Nanobody mutations against the S1 motif domain of ribonuclease R

The target was the S1 motif domain of Escherichia coli ribonuclease R.

Target sequence: GNVFKGVISSVTGFGFFVRLDDLFIDGLVHVSSLDNDYYRFDQVGQRLMGESSGQTYRLGDRVEVRVEAVNMDERKIDFSLI

Starting nanobody, numbered sequentially along the chain: DVQLVESGGGLVQAGGSLRLSCAASGFTFSSYIMYWGRQAPGKGREWVSFINSSGSSMAYASSVKGRFTISRDNAKNTLYLQMNNLKPEDTALYYCAKIDGRGYELDPSWGQGTQVTVSS

The predicted pose of the binder on its target:
Amino acid sequence: GNVFKGVISSVTGFGFFVRLDDLFIDGLVHVSSLDNDYYRFDQVGQRLMGESSGQTYRLGDRVEVRVEAVNMDERKIDFSLI
Amino acid sequence: DVQLVESGGGLVQAGGSLRLSCAASGFTFSSYIMYWGRQAPGKGREWVSFINSSGSSMAYASSVKGRFTISRDNAKNTLYLQMNNLKPEDTALYYCAKIDGRGYELDPSWGQGTQVTVSS
């Protein structure tokens, strides 16, 4: 599948949105797809923090993603991290 | 009111080509990211291609990359999908949609779609 570079454009308790470079669409990386840790949402810091690894995903981080699906019922675009 | 009307579908033999069109009205077409999707009988919906508002950047699902080309003519408010080297697995109802102004939701105003049937 296609891999795209982007930036985390918002963070929520259920995951984070990534805005793709050049194409400019946003899609959701759902927290359930981050199966390497338990992630806690820090609303003040606008980040998800992994409790074991110390990994964070915060507003403004650059990431690479793949477009997984377009959910027509929820009208959302799903991404996965690379 | 937002309207999207797909056309250009039909019955074609494997290896053939079709060009789909999506005529847009009721919004400023040149300001929106556009999208083609498809739904095969008995299967869920899948994405085919995206194109940014200027037409300068595009994305394709791996199943169609190299065979399909998305394009747009902003002066004519029309989105296109050139489909080459068609295969029976490309048989589906094809539909277009716009991405909302924030770039992350499909607008619910997609059209009825245009049927593409590829015979072996």
């Amino acid at each position: 599948g296609n891999v795209f570079k982007g930036v985390i454009s918002s963070v929520t308790g259920f995951g984070f949105f990534v805005r793709l470079d050049d194409l400019f669409i946003d899609g959701l990386v759902h927290v359930s797809s981050l199966d390497n840790d338990y992630y806690r949402f820090d609303q003040v810091g606008q980040r998800l923090m992994g409790e074991s690894s110390g990994q964070t995903y915060r507003l403004g981080d650059r990431v690479e993603v793949r477009v997984e699906a377009v959910n027509m019922d929820e009208r959302k675009i799903d991404f996965s991290l690379i | 009111d937002v309207q999207l009307v797909e056309s250009g579908g039909g019955l074609v033999q494997a290896g053939g080509s079709l060009r789909l069109s999506c005529a847009a009205s009721g919004f400023t077409f040149s300001s929106y990211i556009m999208y083609w999707g498809r739904q095969a009988p008995g299967k869920g919906r899948e994405w085919v291609s995206f194109i940014n508002s200027s037409g300068s950047s595009m994305a394709y699902a791996s199943s169609v990359k190299g065979r399909f080309t998305i394009s747009r003519d902003n002066a004519k408010n029309t989105l296109y999908l050139q489909m080459n080297n068609l295969k029976p697995e490309d048989t589906a109802l094809y539909y277009c949609a716009k991405i909302d102004g924030r770039g992350y939701e499909l607008d619910p105003s997609w059209g009825q779609g245009t049927q593409v049937t590829v015979s072996s």

Binding was never measured; all structures and outcomes here came from computational prediction.

Round 1. With tyrosine in place of Pro108, the nanobody was predicted to engage the target about as well as the starting design, which remained the baseline. In CDR3, proline had rested against target Arg75, whereas tyrosine lay against target Met72. Binder Arg45 traded its contact with Met72 for a salt bridge to target Asp73, and the gains and losses apparently balanced.

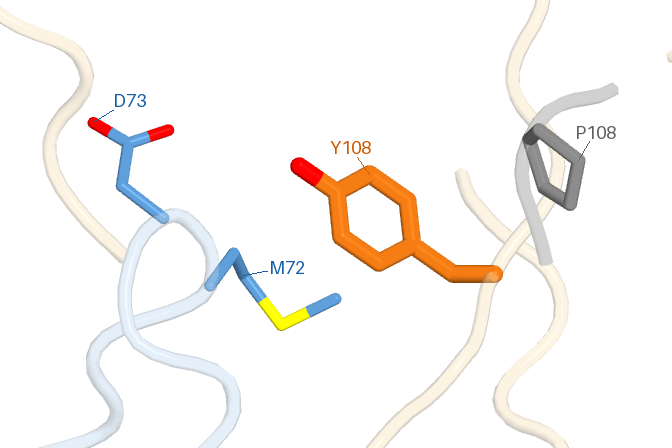
Tyrosine (orange) in place of Pro108 (gray) near target Met72 and Asp73 (blue), with the old binder overlaid on the new pose. Here and below, any dashes link polar atoms that lie close in one sampled model; a bond that most other predictions lack is treated as absent in the text.

Round 2. The variant with proline in place of Tyr35 was modelled as a worse binder than the baseline and was dropped. This CDR1 tyrosine had packed against target Val70, and the variant could not be placed reliably on the target. Proline lacks a backbone NH and restricts the chain, so it may have distorted the strand presenting this side chain.

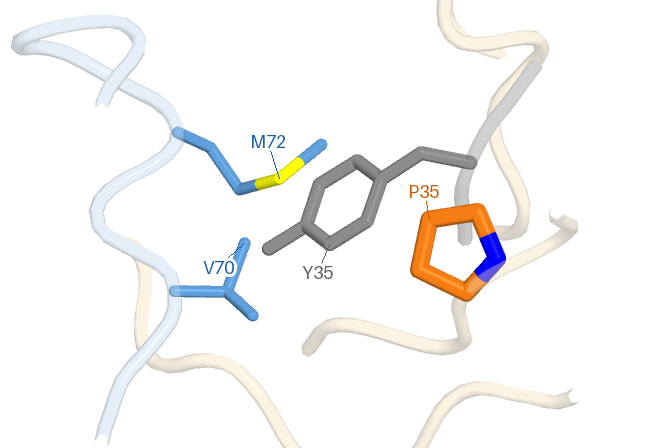
Proline in place of Tyr35, with target Val70 and Met72.

Round 3. One would expect the variant with lysine in place of Met58 to bind about as tightly as the baseline. Both side chains at this CDR2 position only grazed target Leu23, which probably explains why a charge was tolerated. Binder Tyr104 gained a contact with target Phe17, but the mutation was not kept.

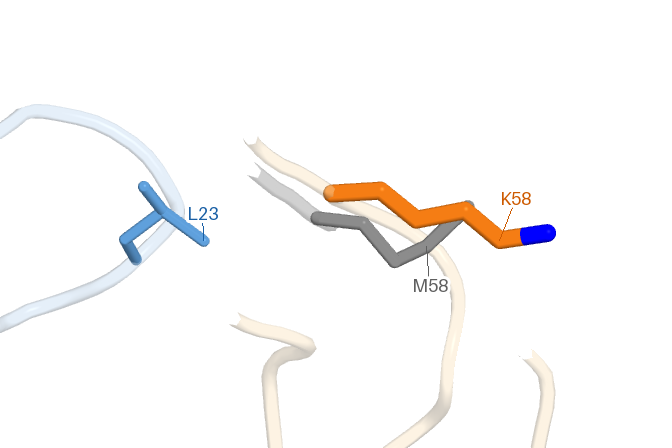
Lysine in place of Met58, with target Leu23.

Round 4. Prediction for arginine in place of Ile99: probably a worse binder than the baseline. The CDR3 isoleucine had made a hydrophobic contact with target Ile25, and no dependable binding arrangement emerged with arginine. A long, charged side chain was likely a poor match for that nonpolar partner. Ile99 stayed.

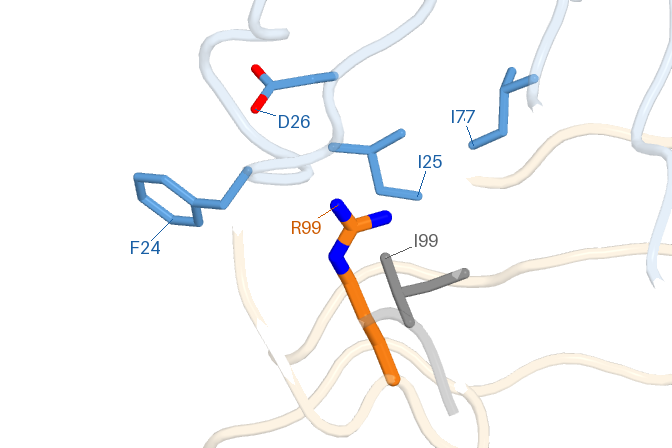
Arginine in place of Ile99, with target Phe24, Ile25, Asp26 and Ile77.

Round 5. With isoleucine in place of Pro108, predicted binding was about level with the baseline. Like tyrosine, isoleucine exchanged target Arg75 for target Met72. The nanobody shifted, bringing its Trp47 onto target Ala69 while its Asn52 lost a hydrogen bond to the backbone of target Asp22. The rearrangement brought no net benefit, and the baseline was unchanged.

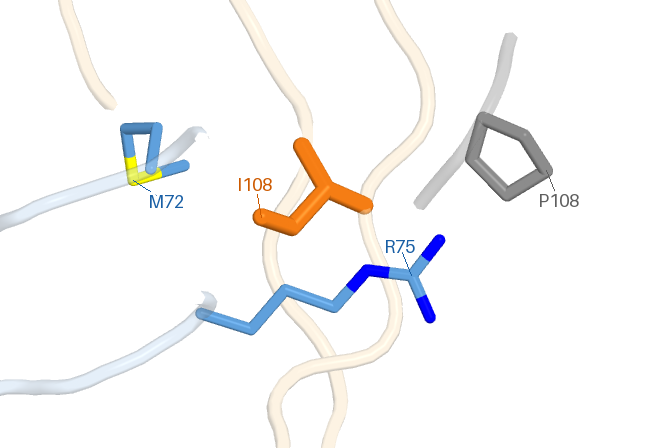
Isoleucine in place of Pro108 near target Met72 and Arg75, with the old binder overlaid on the new pose.

Round 6. Against this target, the variant with lysine in place of Ser31 was a better predicted binder than the baseline. Neither residue at this CDR1 position touched the target consistently. Binder Tyr104 picked up target Phe17, but that had also happened without benefit in round 3, so the contacts did not explain the gain. Lys31 was carried forward.

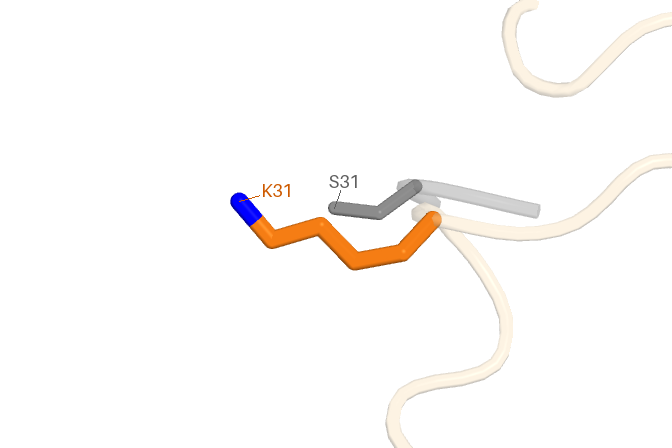
Lysine in place of Ser31, with no target residue near enough to draw.

Round 7. One would expect the variant with glutamate in place of Gly101 and isoleucine in place of Pro108 to bind more tightly than the baseline. In CDR3, glycine had only brushed target Arg19 and Phe24. Glutamate formed a salt bridge with Arg19, packed against target Ile25 and Asp26, and hydrogen-bonded to the Asp26 backbone, despite bringing two negative charges close together. Position 108 again moved from target Arg75 to Met72, and binder Tyr60 and Tyr104 gained hydrogen bonds to target Asn2 and Ser9, respectively. Ile108 had been neutral in round 5, but Glu101 was not tried alone, so the credit belonged to the pair. Both entered the baseline.

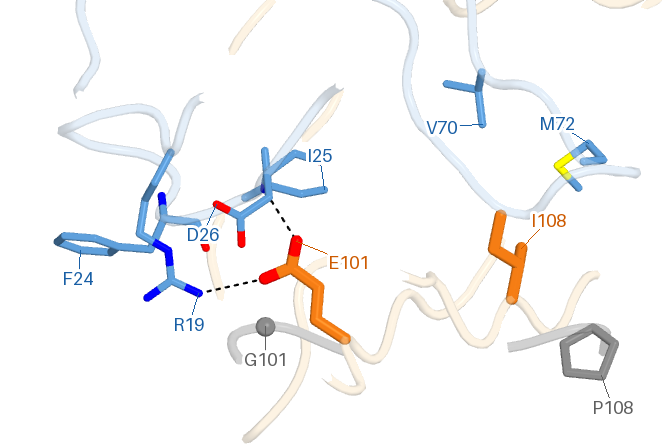
Glutamate in place of Gly101 and isoleucine in place of Pro108 near target Arg19, Ile25, Asp26 and Met72, with the old binder overlaid on the new pose.

Round 8. Prediction for alanine in place of Ile33: probably a far worse binder than the baseline. The CDR1 isoleucine had leaned on target Ile25, and with alanine the nanobody's position on the target became uncertain. A lone methyl group was presumably too small to cover this hydrophobic patch. The mutation was discarded.

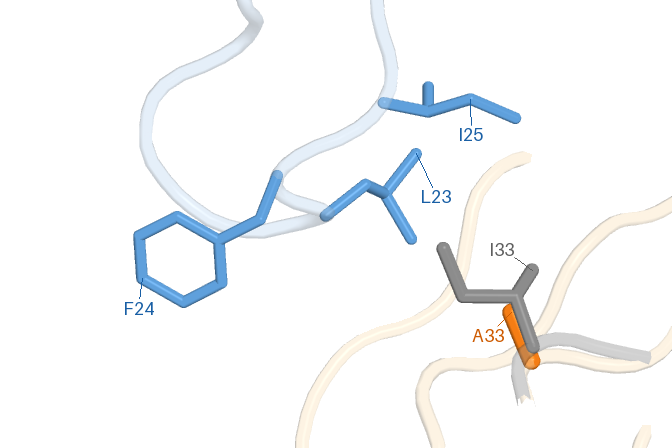
Alanine in place of Ile33 near target Leu23, Phe24 and Ile25, with the variant overlaid on the earlier design's pose.

Round 9. With glutamate in place of Arg102, the target was predicted to be engaged better than by the baseline. This CDR3 position had no lasting target contact before or after the charge reversal. Elsewhere, binder Ile33 reached target Leu23, and binder Trp47 gained target Ala69 and Val70 while losing a hydrogen bond to the Val67 backbone. Binder Arg45 left target Met72, and binder Glu101 lost its salt bridge to target Arg19. The added hydrophobic packing may have outweighed these losses, though any such effect was indirect. Glu102 was kept.

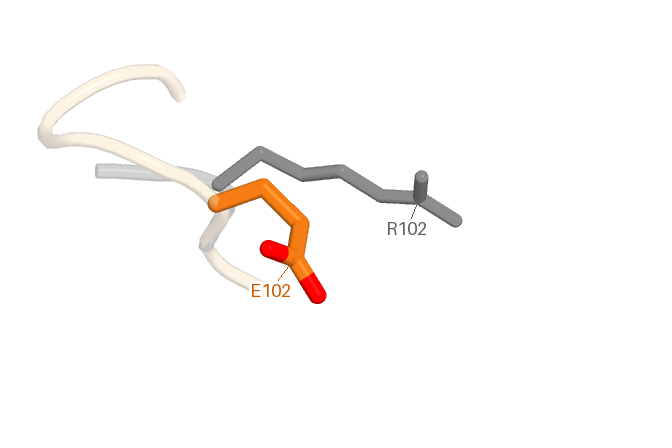
Glutamate in place of Arg102, with no target residue near enough to draw.

Round 10. The variant with serine in place of Tyr32, leucine in place of Tyr35 and leucine in place of Ile99 was modelled as a far better binder than the baseline. In CDR1, position 32 still made no consistent contact, and Leu35 packed against target Val70 as tyrosine had. In CDR3, Leu99 settled against target Ile25, which isoleucine had by then only skimmed. The leucines may have fitted these nonpolar partners better, but no mutation was isolated. All three were carried forward.

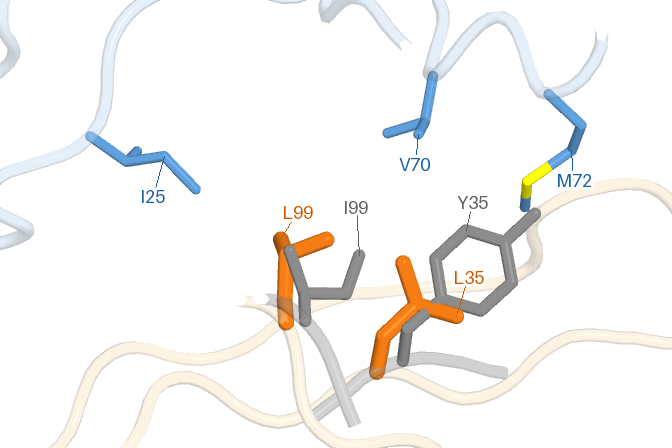
Leucines in place of Tyr35 and Ile99, with target Ile25, Val70 and Met72.

Round 11. One would expect the variant with phenylalanine in place of Ile33 to bind much more weakly than the baseline. Isoleucine had covered target Leu23 and Ile25. The ring kept Leu23 but left Ile25 for target Phe4, Leu20 and Asp22, while binder Phe50 and Asn52 both lost their hold on Leu23. Together with round 8, this suggested a site for a medium-sized side chain, where extra bulk disturbs its neighbours. Ile33 stayed.

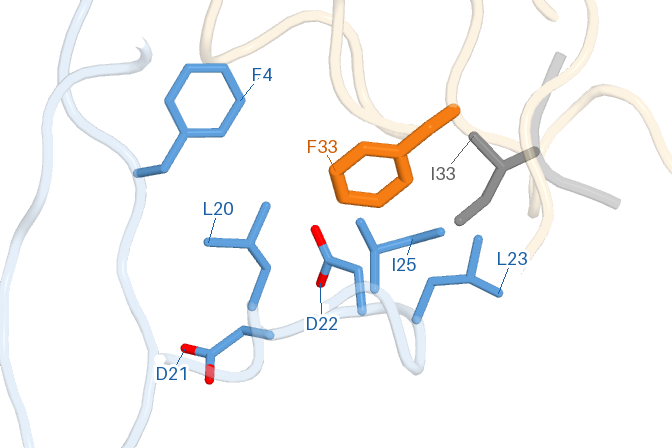
Phenylalanine in place of Ile33, with target Phe4, Leu20, Asp22, Leu23 and Ile25.

Round 12. Prediction for proline in place of Ile108: probably a far worse binder than the baseline. Restoring the starting residue moved the contact from target Met72 back to Arg75. Binder Leu35 also lost target Val70, and binder Phe50 lost target Leu23 and Val67. Proline and isoleucine had been about equivalent in round 5, so the value of isoleucine seemed to depend on the other mutations adopted since. Ile108 was retained.

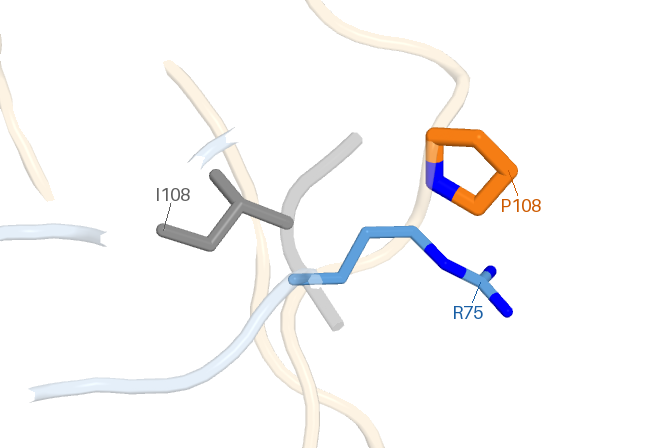
Proline in place of Ile108 near target Arg75, with the old binder overlaid on the new pose.

Round 13. With tyrosine in place of Leu106, modelled engagement of the target was far worse than for the baseline. This CDR3 leucine had nestled among target Ile25, Arg75, Lys76 and Ile77, with a backbone-to-backbone hydrogen bond to Arg75. Tyrosine kept that bond and added others, including one to the backbone of target Asp26, but lost Ile25. Binder Ile33, Trp47 and Ala59 each lost a hydrophobic contact too. The larger ring probably upset packing that polar contacts could not replace, and it was not kept.

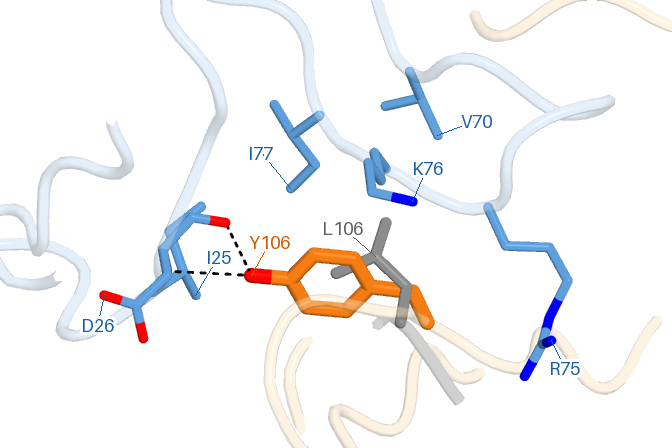
Tyrosine in place of Leu106, with target Ile25, Asp26, Arg75, Lys76 and Ile77.

Round 14. The variant with glutamine in place of Glu105 was predicted to be about as good a binder as the baseline. Removing this CDR3 charge ended a salt bridge with target Arg75 but preserved the packing against it. Either the bridge mattered little, or a hydrogen bond regained between binder Asn52 and the backbone of target Asp22 made up for it. The baseline kept Glu105.

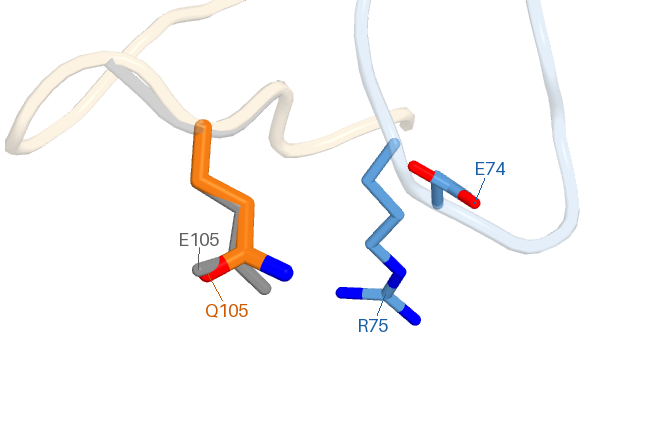
Glutamine in place of Glu105, with target Glu74 and Arg75.

Round 15. One would expect the variant with glutamine in place of Tyr104 to bind more weakly than the baseline. The CDR3 tyrosine had lain across target Ser10, Phe17 and Asp26 and hydrogen-bonded to the backbone of target Ser9. Glutamine still touched Phe17 and Asp26, but its hydrogen bonds went to Ser10 and Asp26. These apparently did not replace the broad ring and its reach to Ser9, and the mutation was dropped.

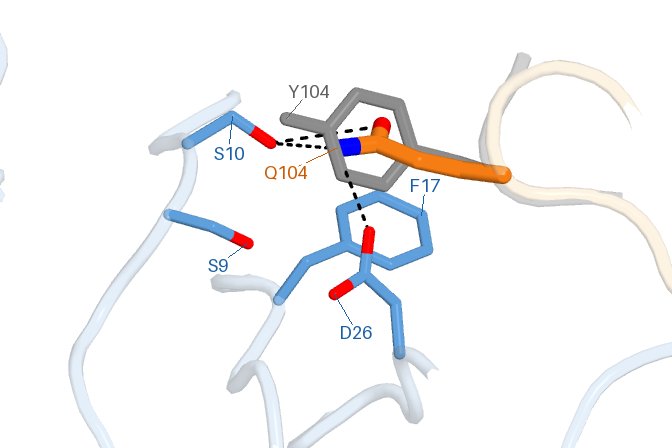
Glutamine in place of Tyr104, with target Ser9, Ser10, Phe17 and Asp26.

Round 16. Prediction for serine in place of Asn52: probably a neutral change from the baseline. Both small polar residues at this CDR2 position rested against target Leu23, so the shorter side chain seemed sufficient without adding anything. Asn52 stayed.

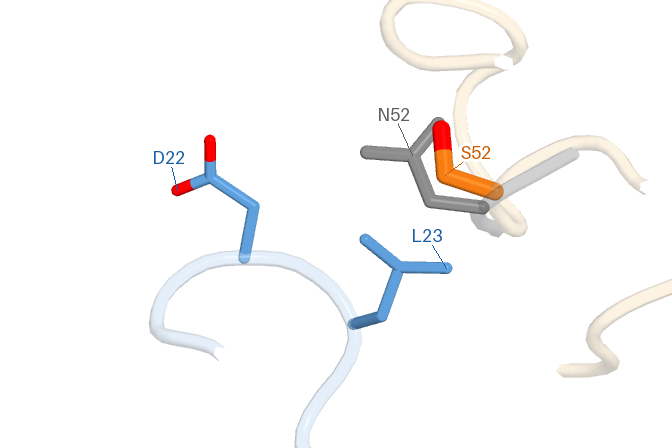
Serine in place of Asn52, with target Asp22 and Leu23.

Round 17. With glutamate in place of Tyr104, predicted binding was far worse than for the baseline. Of tyrosine's partners on the target, only Phe17 remained, while Ser9, Ser10 and Asp26 were lost. The similarly sized glutamine had cost less, which suggested that repulsion from target Asp26 compounded the loss of the ring. The mutation was discarded.

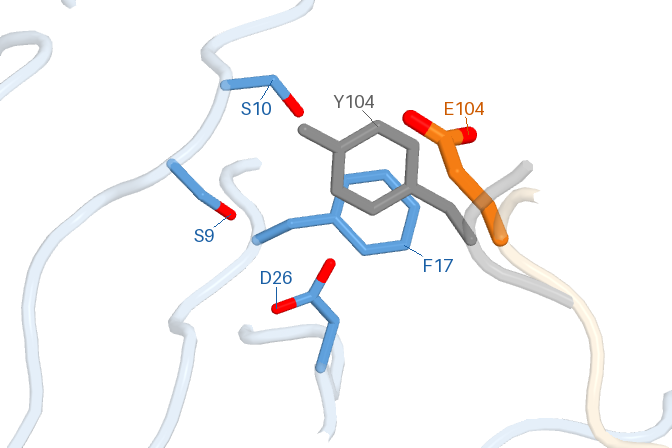
Glutamate in place of Tyr104, with target Ser9, Ser10, Phe17 and Asp26.

The best design overall was the baseline set in round 10, carrying Lys31, Ser32, Leu35, Leu99, Glu101, Glu102 and Ile108. It was predicted to bind far better than the starting nanobody, with a confidently modelled interface.

Final nanobody: DVQLVESGGGLVQAGGSLRLSCAASGFTFSKSIMLWGRQAPGKGREWVSFINSSGSSMAYASSVKGRFTISRDNAKNTLYLQMNNLKPEDTALYYCAKLDEEGYELDISWGQGTQVTVSS

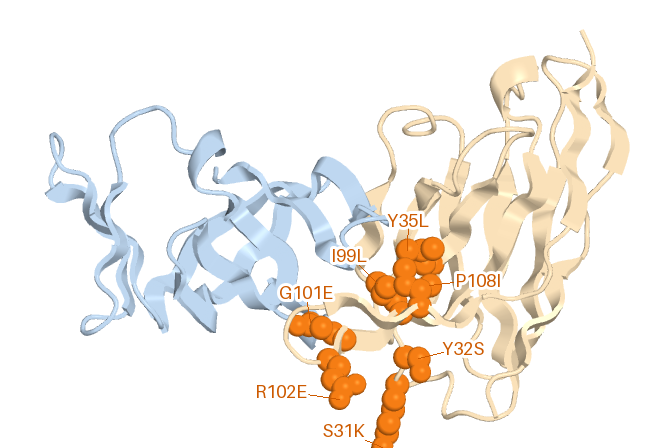
The whole final complex, with the target in pale blue, the binder in pale orange and the side chains that differ from the start as orange spheres.

The predictions favored a binder that covered the target's hydrophobic surface with well-fitted aliphatic side chains. The clearest cases were binder Ile33 on target Leu23 and Ile25, binder Leu106 on target Ile25 and Arg75 through Ile77, and, once the other mutations were present, binder Ile108 on target Met72. Binder Leu35 and Leu99, favored as part of a group, met target Val70 and Ile25. The binder's aromatic Trp47 and Phe50, never varied, covered target Val67 and Val70.

At the more polar part of the site, the predictions favored tyrosine at binder position 104, spanning target Ser9, Ser10, Phe17 and Asp26. Binder Glu101 was favored in combination with Ile108, and Lys31 and Glu102 helped without steady contacts of their own. Binder positions 52, 58 and 105 each tolerated the one substitution tried.

The changes to avoid in the binder, by these predictions, were shrinking Ile33, putting aromatic bulk at 33 or 106, introducing proline at 35 or restoring it at 108, placing a positive charge at 99, and giving up the ring at 104, especially for an acid. New hydrogen bonds and salt bridges did not rescue variants that lost this close packing.